# Fitting a nanobody to the helix and strand edge of a monooxygenase

A protein surface that mixes acidic side chains, small nonpolar patches and exposed backbone poses a chemical problem: a binder must cover the nonpolar atoms without leaving the polar ones deprived of both water and a partner. The target here, an antibiotic biosynthesis monooxygenase from Halobacteria, offered such a surface. All structures, and all judgments of whether binding rose, fell or held, were computed rather than measured.

Target sequence: MIVLHASFPIKPEKREQAIELTDDLVEGSNQEDGTIEYRATVDLQDENVIRFIERYEDAEALEAHTQTDHYQAFGEHLPDLLDGEPEVLRFDVESMEALDV

Starting nanobody: EVQLLESGGGLVQPGGSLRLSCAASGFTFSNAAMSWVRQAPGKGPEWVSGILAALGFTYYADSVKGRFTISRDNSKNTLYLQMNSLRAEDTAVYYCARGLLRDVDSDNYYRGQGTLVTVSS

Predicted starting complex, target first:
């Protein structure tokens, strides 16, 4: 299982546009067969950072995600939206367990 | 200190090809978005192409799309621009720049000294 944590620093004047553009990306990504979870969030410590939390069954599923129309369409907007370099962290995970709290 | 050194420019006929290189030092190249910017004689700077460090996205101005290809070699700290089907209007000094900047007048904009490309019949 692969987990991604991505962060996208957004120009303050583009923040609402960037948030709106994530809707199609999130919806399309969650309909991909190999995608377990795809979620967009706003960072509470920096409201101009959009964060993605993503889970894929394997590397093949992640590769397929990068080839989708909704992934490519979002990528085309990034030059106009970004205020800095995105960070993408990949975690290769052997197991995951929901804890009782 | 950030240093960017462009090379590979020269005189070429219309329809010809050139490959530009940019040697980068003084920052972690593998973590930085990079761009090519050009300035024709008597004109303002024009963003040409950009590449993200992660995600594999590349970006092109409409005037060069389909003719130019941006790439990078992180093991050599080098940015490239392959220019094919060159036209007279591509004549300019070409600069590499740190950042994905489609707005070339940013306060944090940093570029090298440039390399001259002349396309003439």
């Amino acid at each position: 299982m692969i987990v991604l944590h991505a962060s996208f620093p957004i120009k303050p004047e583009k923040r609402e546009q960037a948030i709106e553009l994530t809707d199609d990306l999130v919806e399309g990504s969650n309909q991909e067969d190999g995608t377990i979870e795809y979620r967009a969030t706003v960072d509470l410590q920096d409201e101009n950072v959009i964060r993605f939390i993503e889970r894929y069954e394997d590397a093949e599923a992640l590769e397929a995600h990068t080839q989708t129309d909704h992934y490519q369409a979002f990528g085309e907007h990034l030059p106009d939206l970004l205020d800095g370099e995105p960070e993408v962290l990949r975690f290769d995970v052997e197991s995951m367990e929901a804890l009782d709290v | 200190e950030v240093q960017l050194l462009e090379s590979g420019g020269g005189l070429v006929q219309p329809g010809g090809s050139l490959r530009l290189s940019c040697a980068a030092s003084g920052f972690t190249f593998s973590n930085a978005a990079m761009s090519w910017v050009r300035q024709a004689p008597g004109k303002g700077p024009e963003w040409v192409s950009g590449i993200l460090a992660a995600l594999g996205f590349t970006y092109y101005a409409d005037s060069v799309k389909g003719r130019f290809t941006i790439s990078r070699d992180n093991s050599k700290n080098t940015l490239y621009l392959q220019m094919n089907s060159l036209r007279a209007e591509d004549t300019a000094v070409y600069y590499c720049a740190r950042g994905l900047l489609r707005d070339v007048d940013s306060d944090n904009y940093y570029r090298g000294q440039g390399t001259l490309v002349t396309v003439s019949s």

Residues are numbered sequentially along each chain, not by an antibody scheme, and belong to the binder unless assigned to the target. Each mutant was made from, and compared with, the current lead, initially the starting nanobody.

## CDR2 and CDR3 along the target helix

With A to M at position 54 and F to T at position 57, predicted binding went down sharply. In CDR2, A54 had rested against target V88, and F57 against target Y71, G75 and L78. The mutant could not be placed reliably. Threonine may have been too small to replace the ring, or methionine too large for the space, but the effects were not separated.

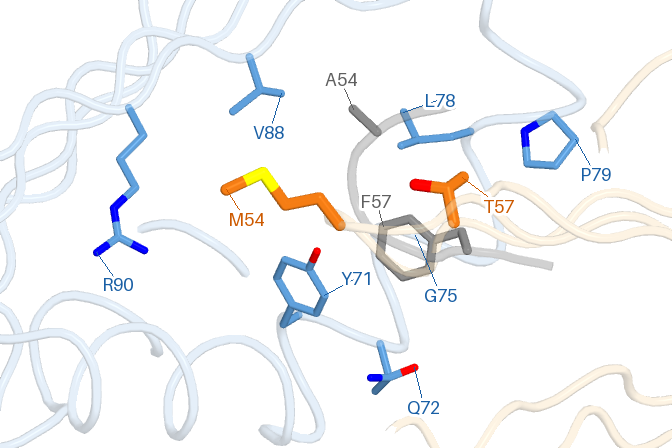
F to T at position 57 and A to M at position 54 near target Y71, G75, L78 and V88, with old side chains gray, new ones orange and target residues blue. Each close-up shows one of several predicted models, with close polar atoms joined by dashes; a bond that most other predictions lack is treated as absent in the text.

L to F at position 52 was assessed as probably giving a worse binder. This CDR2 leucine had only grazed target L78, L82 and P86. No dependable complex emerged with phenylalanine, so the contacts left the loss unexplained.

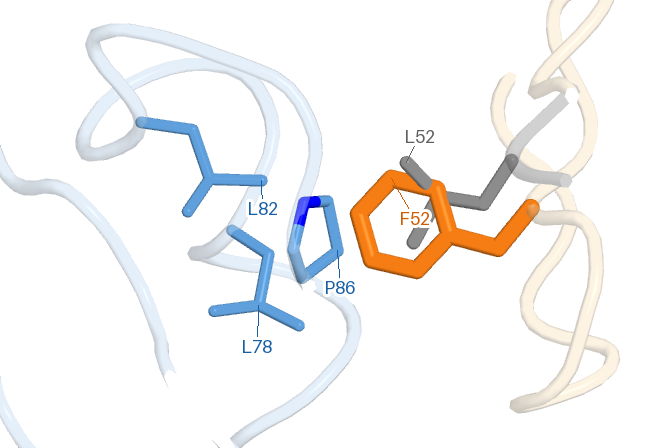
L to F at position 52, beside target L78, L82 and P86.

If A to L at position 53 and Y to R at position 59 were made together, binding was expected to be far poorer. A53 had been at the fringe of target E85, while Y59 had lain across target G75, E76 and P79 and hydrogen-bonded to the G75 backbone. The mutant's placement was uncertain. Flexible arginine plausibly made a poor substitute for a flat ring, although the added leucine may also have interfered.

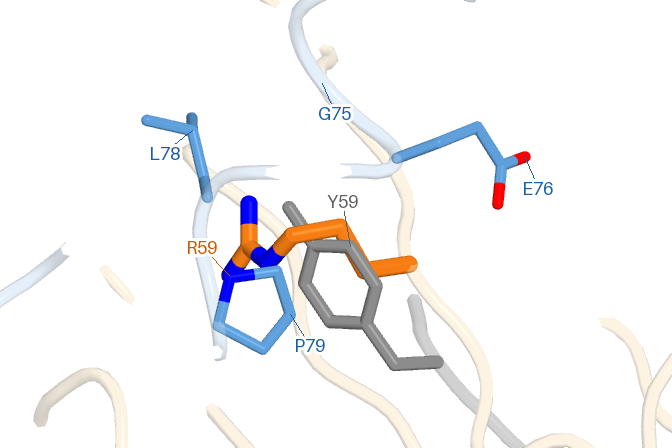
Y to R at position 59, beside target G75, E76 and P79.

Weaker binding was computed for Y to N at position 59 alone, again without a reliable complex. Asparagine can donate a hydrogen bond, but it was probably too short to reproduce tyrosine's reach to target G75 and its coverage of target P79.

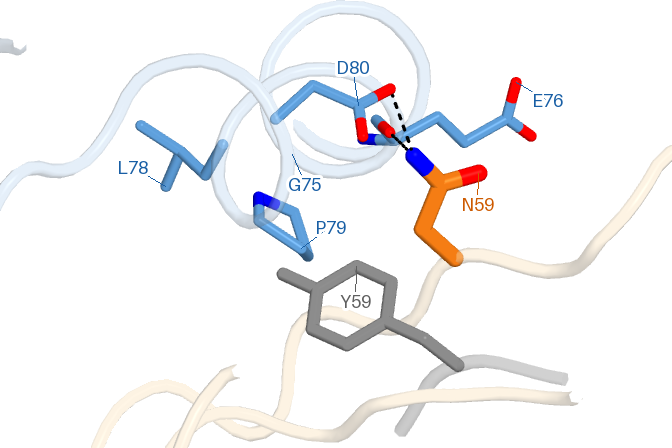
Y to N at position 59, near target G75, E76, P79 and D80.

F to P at position 57 with R to Y at position 102 was predicted to be highly detrimental relative to the current lead. The pair removed a ring from the target helix and the charge with which CDR3's R102 had paired with target D80. Proline may also have distorted CDR2, but no trustworthy structure was available to show it.

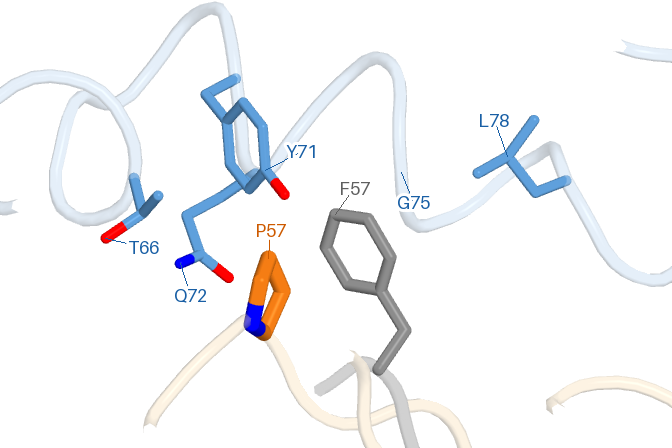
F to P at position 57, near target Y71, Q72, G75 and L78.

Given L to H at position 52 and L to F at position 100, the mutant was expected to fall far short of the current lead. L52 had bordered a nonpolar patch, and L100 in CDR3 had touched target P79. Their replacements could not be located with confidence, leaving histidine's polarity and phenylalanine's bulk both possible causes.

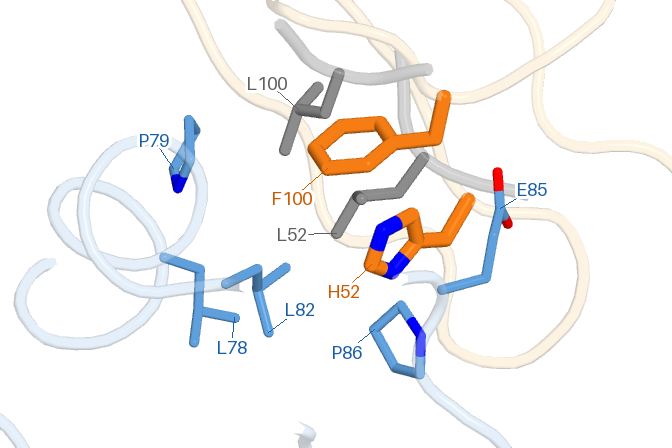
L to F at position 100 and L to H at position 52, near target L78, P79, L82 and P86.

With Y to V at position 59, predicted binding dropped steeply, and no convincing complex was obtained. Short, branched valine had neither the hydroxyl that bonded to target G75 nor the broad face that met target P79, which plausibly accounted for the loss.

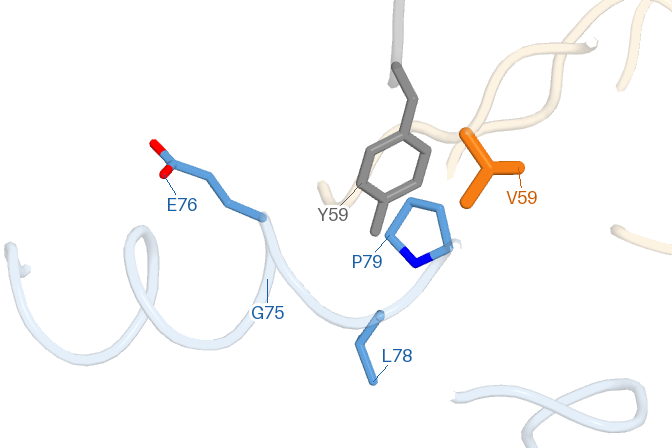
Y to V at position 59, beside target G75, E76 and P79.

Y to F at position 59 with L to M at position 100 probably made a worse binder, by the computed assessment. Both original residues had contacted target P79, and the mutant's contacts were unresolved. A loss despite the retained ring suggested a role for the tyrosine hydroxyl, though methionine could have contributed.

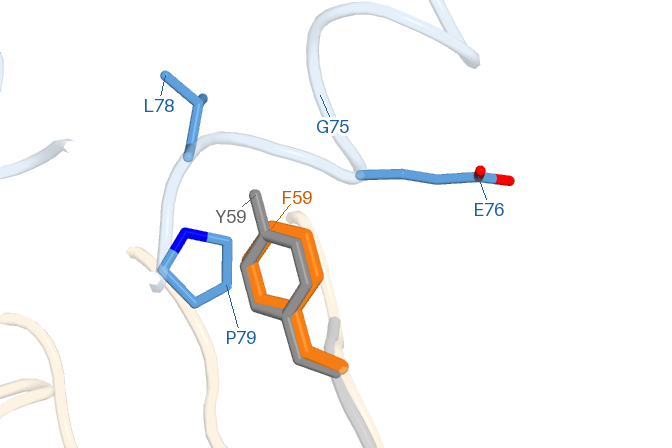
Y to F at position 59, laid onto the earlier design's pose, near target G75, E76 and P79.

## CDR1 and the acidic rim

If F to S was made at position 29, binding was predicted to be better, and this mutant became the current lead. Neither residue contacted the target steadily. Elsewhere, L52 settled against target P86 and A54 left target V88, so the benefit may have come indirectly, through a change in how the loops sat.

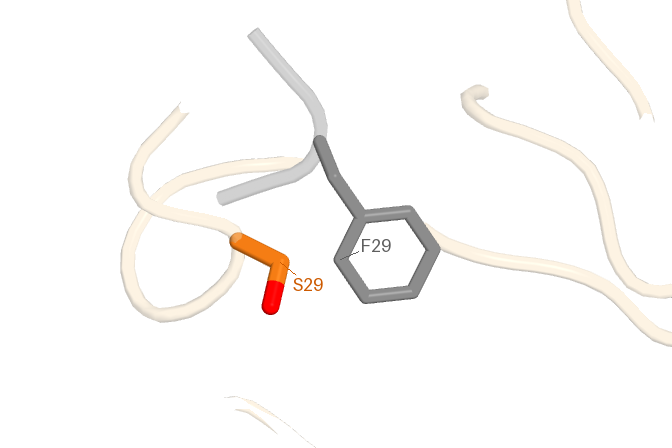
F to S at position 29, with no target residue close enough to be drawn.

Tighter binding was computed for S to T at position 30 with A to P at position 32, and both were carried forward. Position 30 made no lasting contact, and position 32 merely brushed target E85 before and after. Proline restricts backbone motion and might have steadied CDR1, but the contacts did not explain the gain.

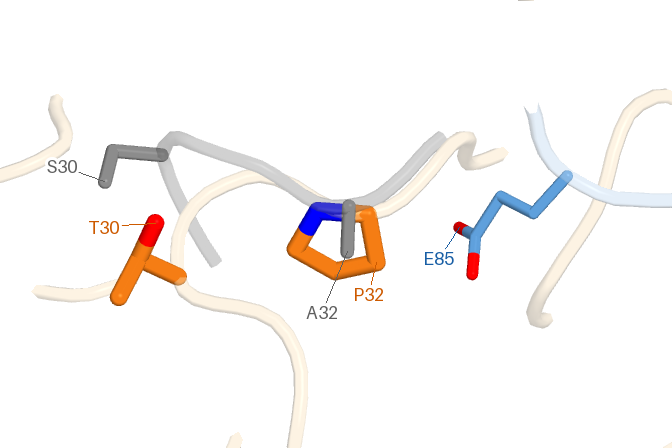
A to P at position 32 and S to T at position 30, near target E85.

S to R at position 29 with R to D at position 102 was predicted to be roughly neutral, and the current lead was kept. Position 29 lost a marginal contact with target E85, while position 102 gave up both its packing against target P79 and its salt bridge to target D80. Exposed salt bridges compete with water, so this one may have been worth little, unless the substitutions offset each other.

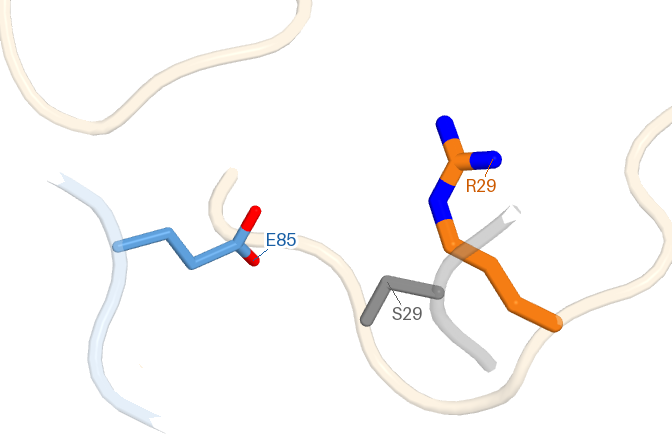
S to R at position 29, near target E85.

## The aromatic residues facing the helix

Given Y to F at position 59 and R to K at position 102, the mutant was expected to bind less well than the current lead. F59 still lay against target G75 and P79 but could not hydrogen-bond to the backbone. K102 kept the salt bridge to target D80 but left target P79. Since position 102 had tolerated a harsher change, the missing hydroxyl seemed the likelier cause, although it was not isolated.

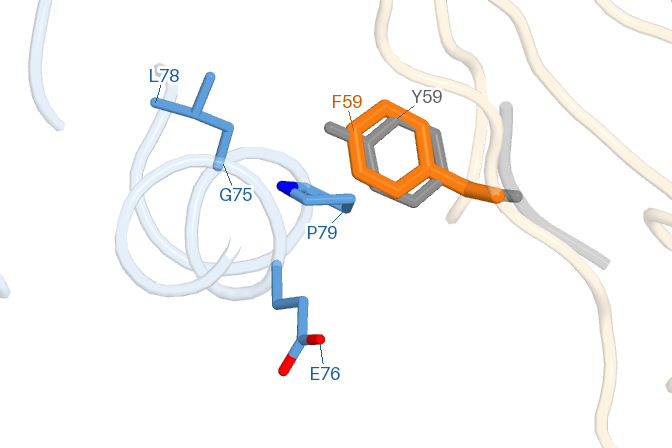
Y to F at position 59, beside target G75, E76 and P79.

With P to H at position 32 and Y to V at position 59, modelled binding fell greatly, and the mutant had no dependable placement. P32 had only skimmed target E85, whereas Y59 had engaged target G75 and P79. The result agreed with the earlier valine mutant and said little about histidine.

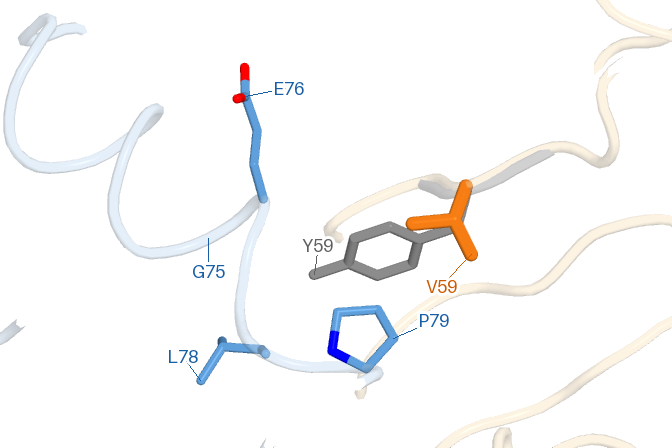
Y to V at position 59, laid onto the earlier design's pose, near target G75, E76 and P79.

Y to L at position 59 was assessed as probably a much worse binder in the model. Leucine retained contact with target P79 but lost both the packing and the hydrogen bond at target G75. The nanobody shifted, parting A33 from target E85 and F57 from target Q72. Tyrosine thus appeared to help position the whole interface.

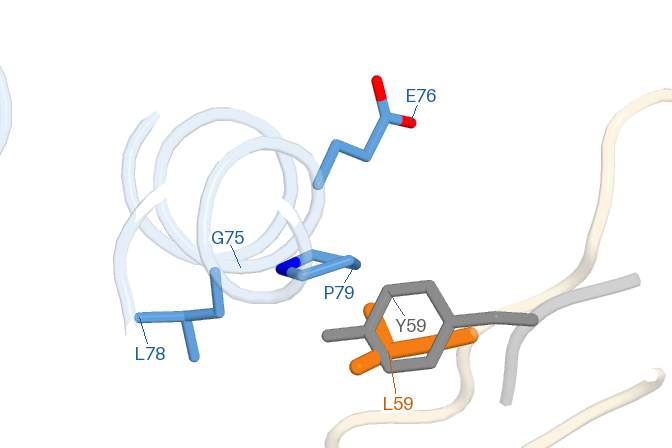
Y to L at position 59, beside target G75, L78 and P79.

If F to T at position 57 and R to N at position 98 were combined, binding was expected to be much poorer. F57 had covered target Y71, Q72, G75 and L78, and R98 in CDR3 had formed a salt bridge with target E85. No reliable complex remained, and the loss of either ring or charge could have been responsible.

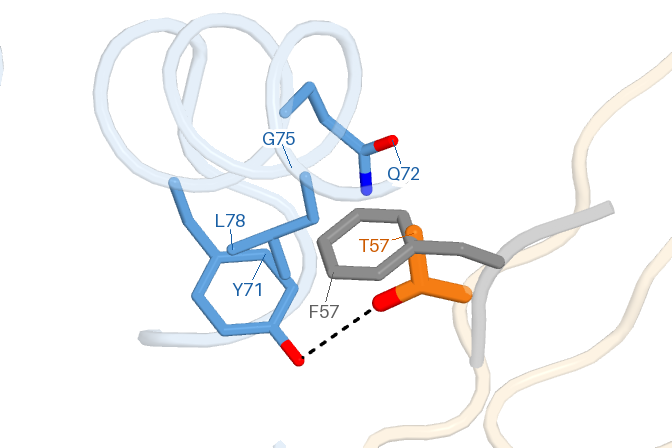
F to T at position 57, near target Y71, Q72, G75 and L78.

## The target loop from G84 to P86

The computation gave tighter binding for A to L at position 33 with L to I at position 100, and this mutant became the current lead. L33 preserved alanine's packing and backbone hydrogen bond with target E85 and also reached target G84, whose lack of a side chain allows close approach. I100 no longer held target P79, but neighboring L101 took up that contact, and S29 gained a hydrogen bond to target E85. Either substitution could have contributed.

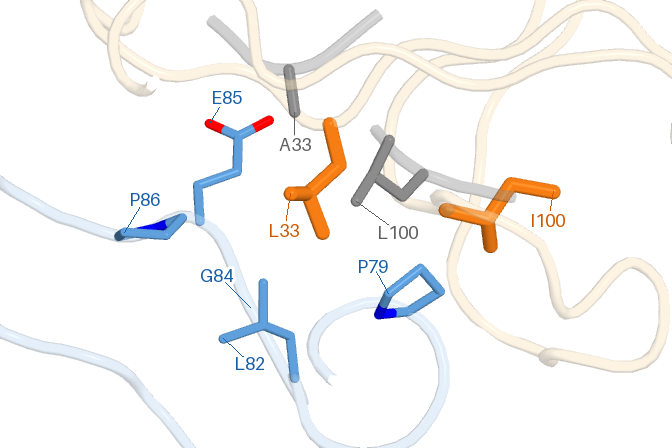
A to L at position 33 and L to I at position 100, near target P79, G84, E85 and P86.

L to S at position 33 was predicted to be detrimental relative to the current lead. Serine kept the backbone hydrogen bond and added another to target E85, but surrendered the packing against target G84 and E85. The contacts of S29 with target E85 and L101 with target P79 also disappeared. Nonpolar coverage seemed more valuable here than an extra polar bond.

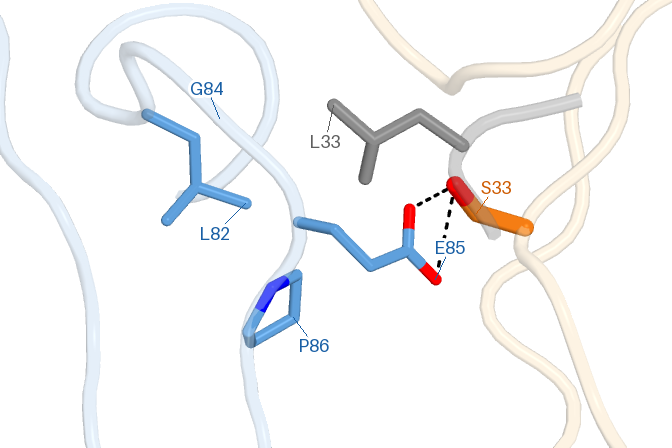
L to S at position 33, beside target L82, G84, E85 and P86.

Given L to F at position 52, the mutant was expected to roughly equal the current lead in binding, and it was not carried forward. Phenylalanine met target P86 as leucine had. L33 gained contact with target L82 and P86, and G99 gained a backbone hydrogen bond to target E85, while S29 lost its bond to that residue. The same substitution had been unfavorable in the starting nanobody, so its effect apparently depended on the surrounding loops.

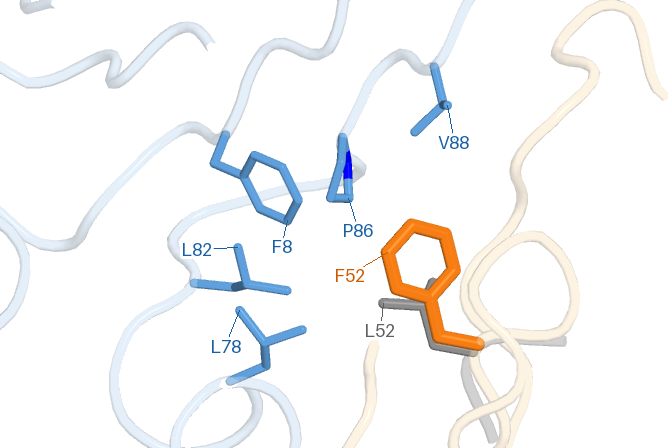
L to F at position 52, near target F8, L78, L82, P86 and V88.

With N to Y at position 31, predicted binding went down. N31 had rested on target P86, whereas tyrosine found no steady contact, perhaps because it was too large to sit there. The bond from S29 to target E85 also vanished, but the preceding mutant had lost it without net cost.

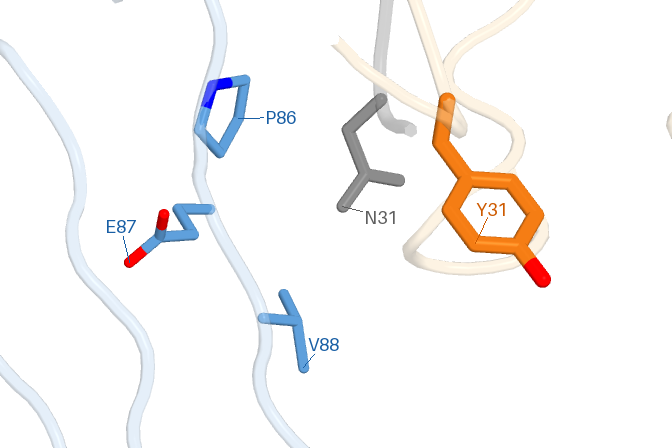
N to Y at position 31, near target P86, E87 and V88.

## The assembled interface

The best design carried F to S at position 29, S to T at position 30, A to P at position 32, A to L at position 33 and L to I at position 100. It was predicted to bind far better than the starting nanobody, with moderate confidence in the modelled interface.

Final nanobody: EVQLLESGGGLVQPGGSLRLSCAASGFTSTNPLMSWVRQAPGKGPEWVSGILAALGFTYYADSVKGRFTISRDNSKNTLYLQMNSLRAEDTAVYYCARGILRDVDSDNYYRGQGTLVTVSS

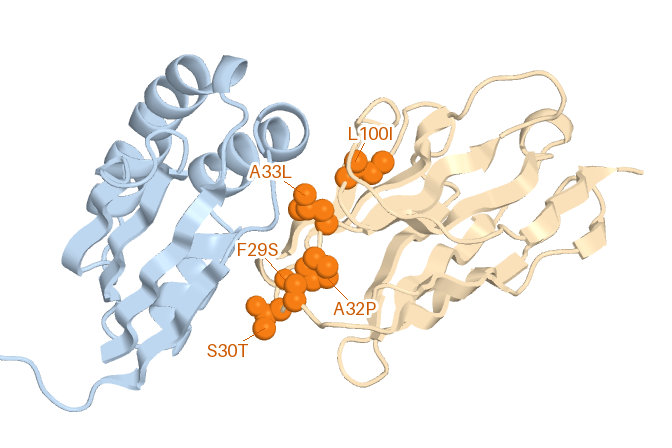
The whole final complex, with the target pale blue, the binder pale orange and side chains that differ from the start as orange spheres.

The predictions favored aromatic residues against the target helix. The clearest preference was for tyrosine at position 59, with its ring on target G75 and P79 and a hydrogen bond to the target backbone. Phenylalanine at position 57 covered the adjoining surface, though it was only replaced in paired substitutions. L55, never varied, spanned target F8, P86 and V88 and made a backbone hydrogen bond to target Y71.

At the target loop, the predictions favored leucine over serine at position 33, asparagine over tyrosine at position 31, and serine over phenylalanine at position 29, with T30 and P32 as a pair. A nonpolar residue at position 52 met target P86. In CDR3, L101 rested on target P79, and R98 and R102 paired with target E85 and D80 respectively, although the latter bridge appeared more dispensable. The changes to avoid, on these predictions, were any tested replacement of Y59, loss of the ring at position 57, a small polar side chain at position 33 and a bulky ring at position 31.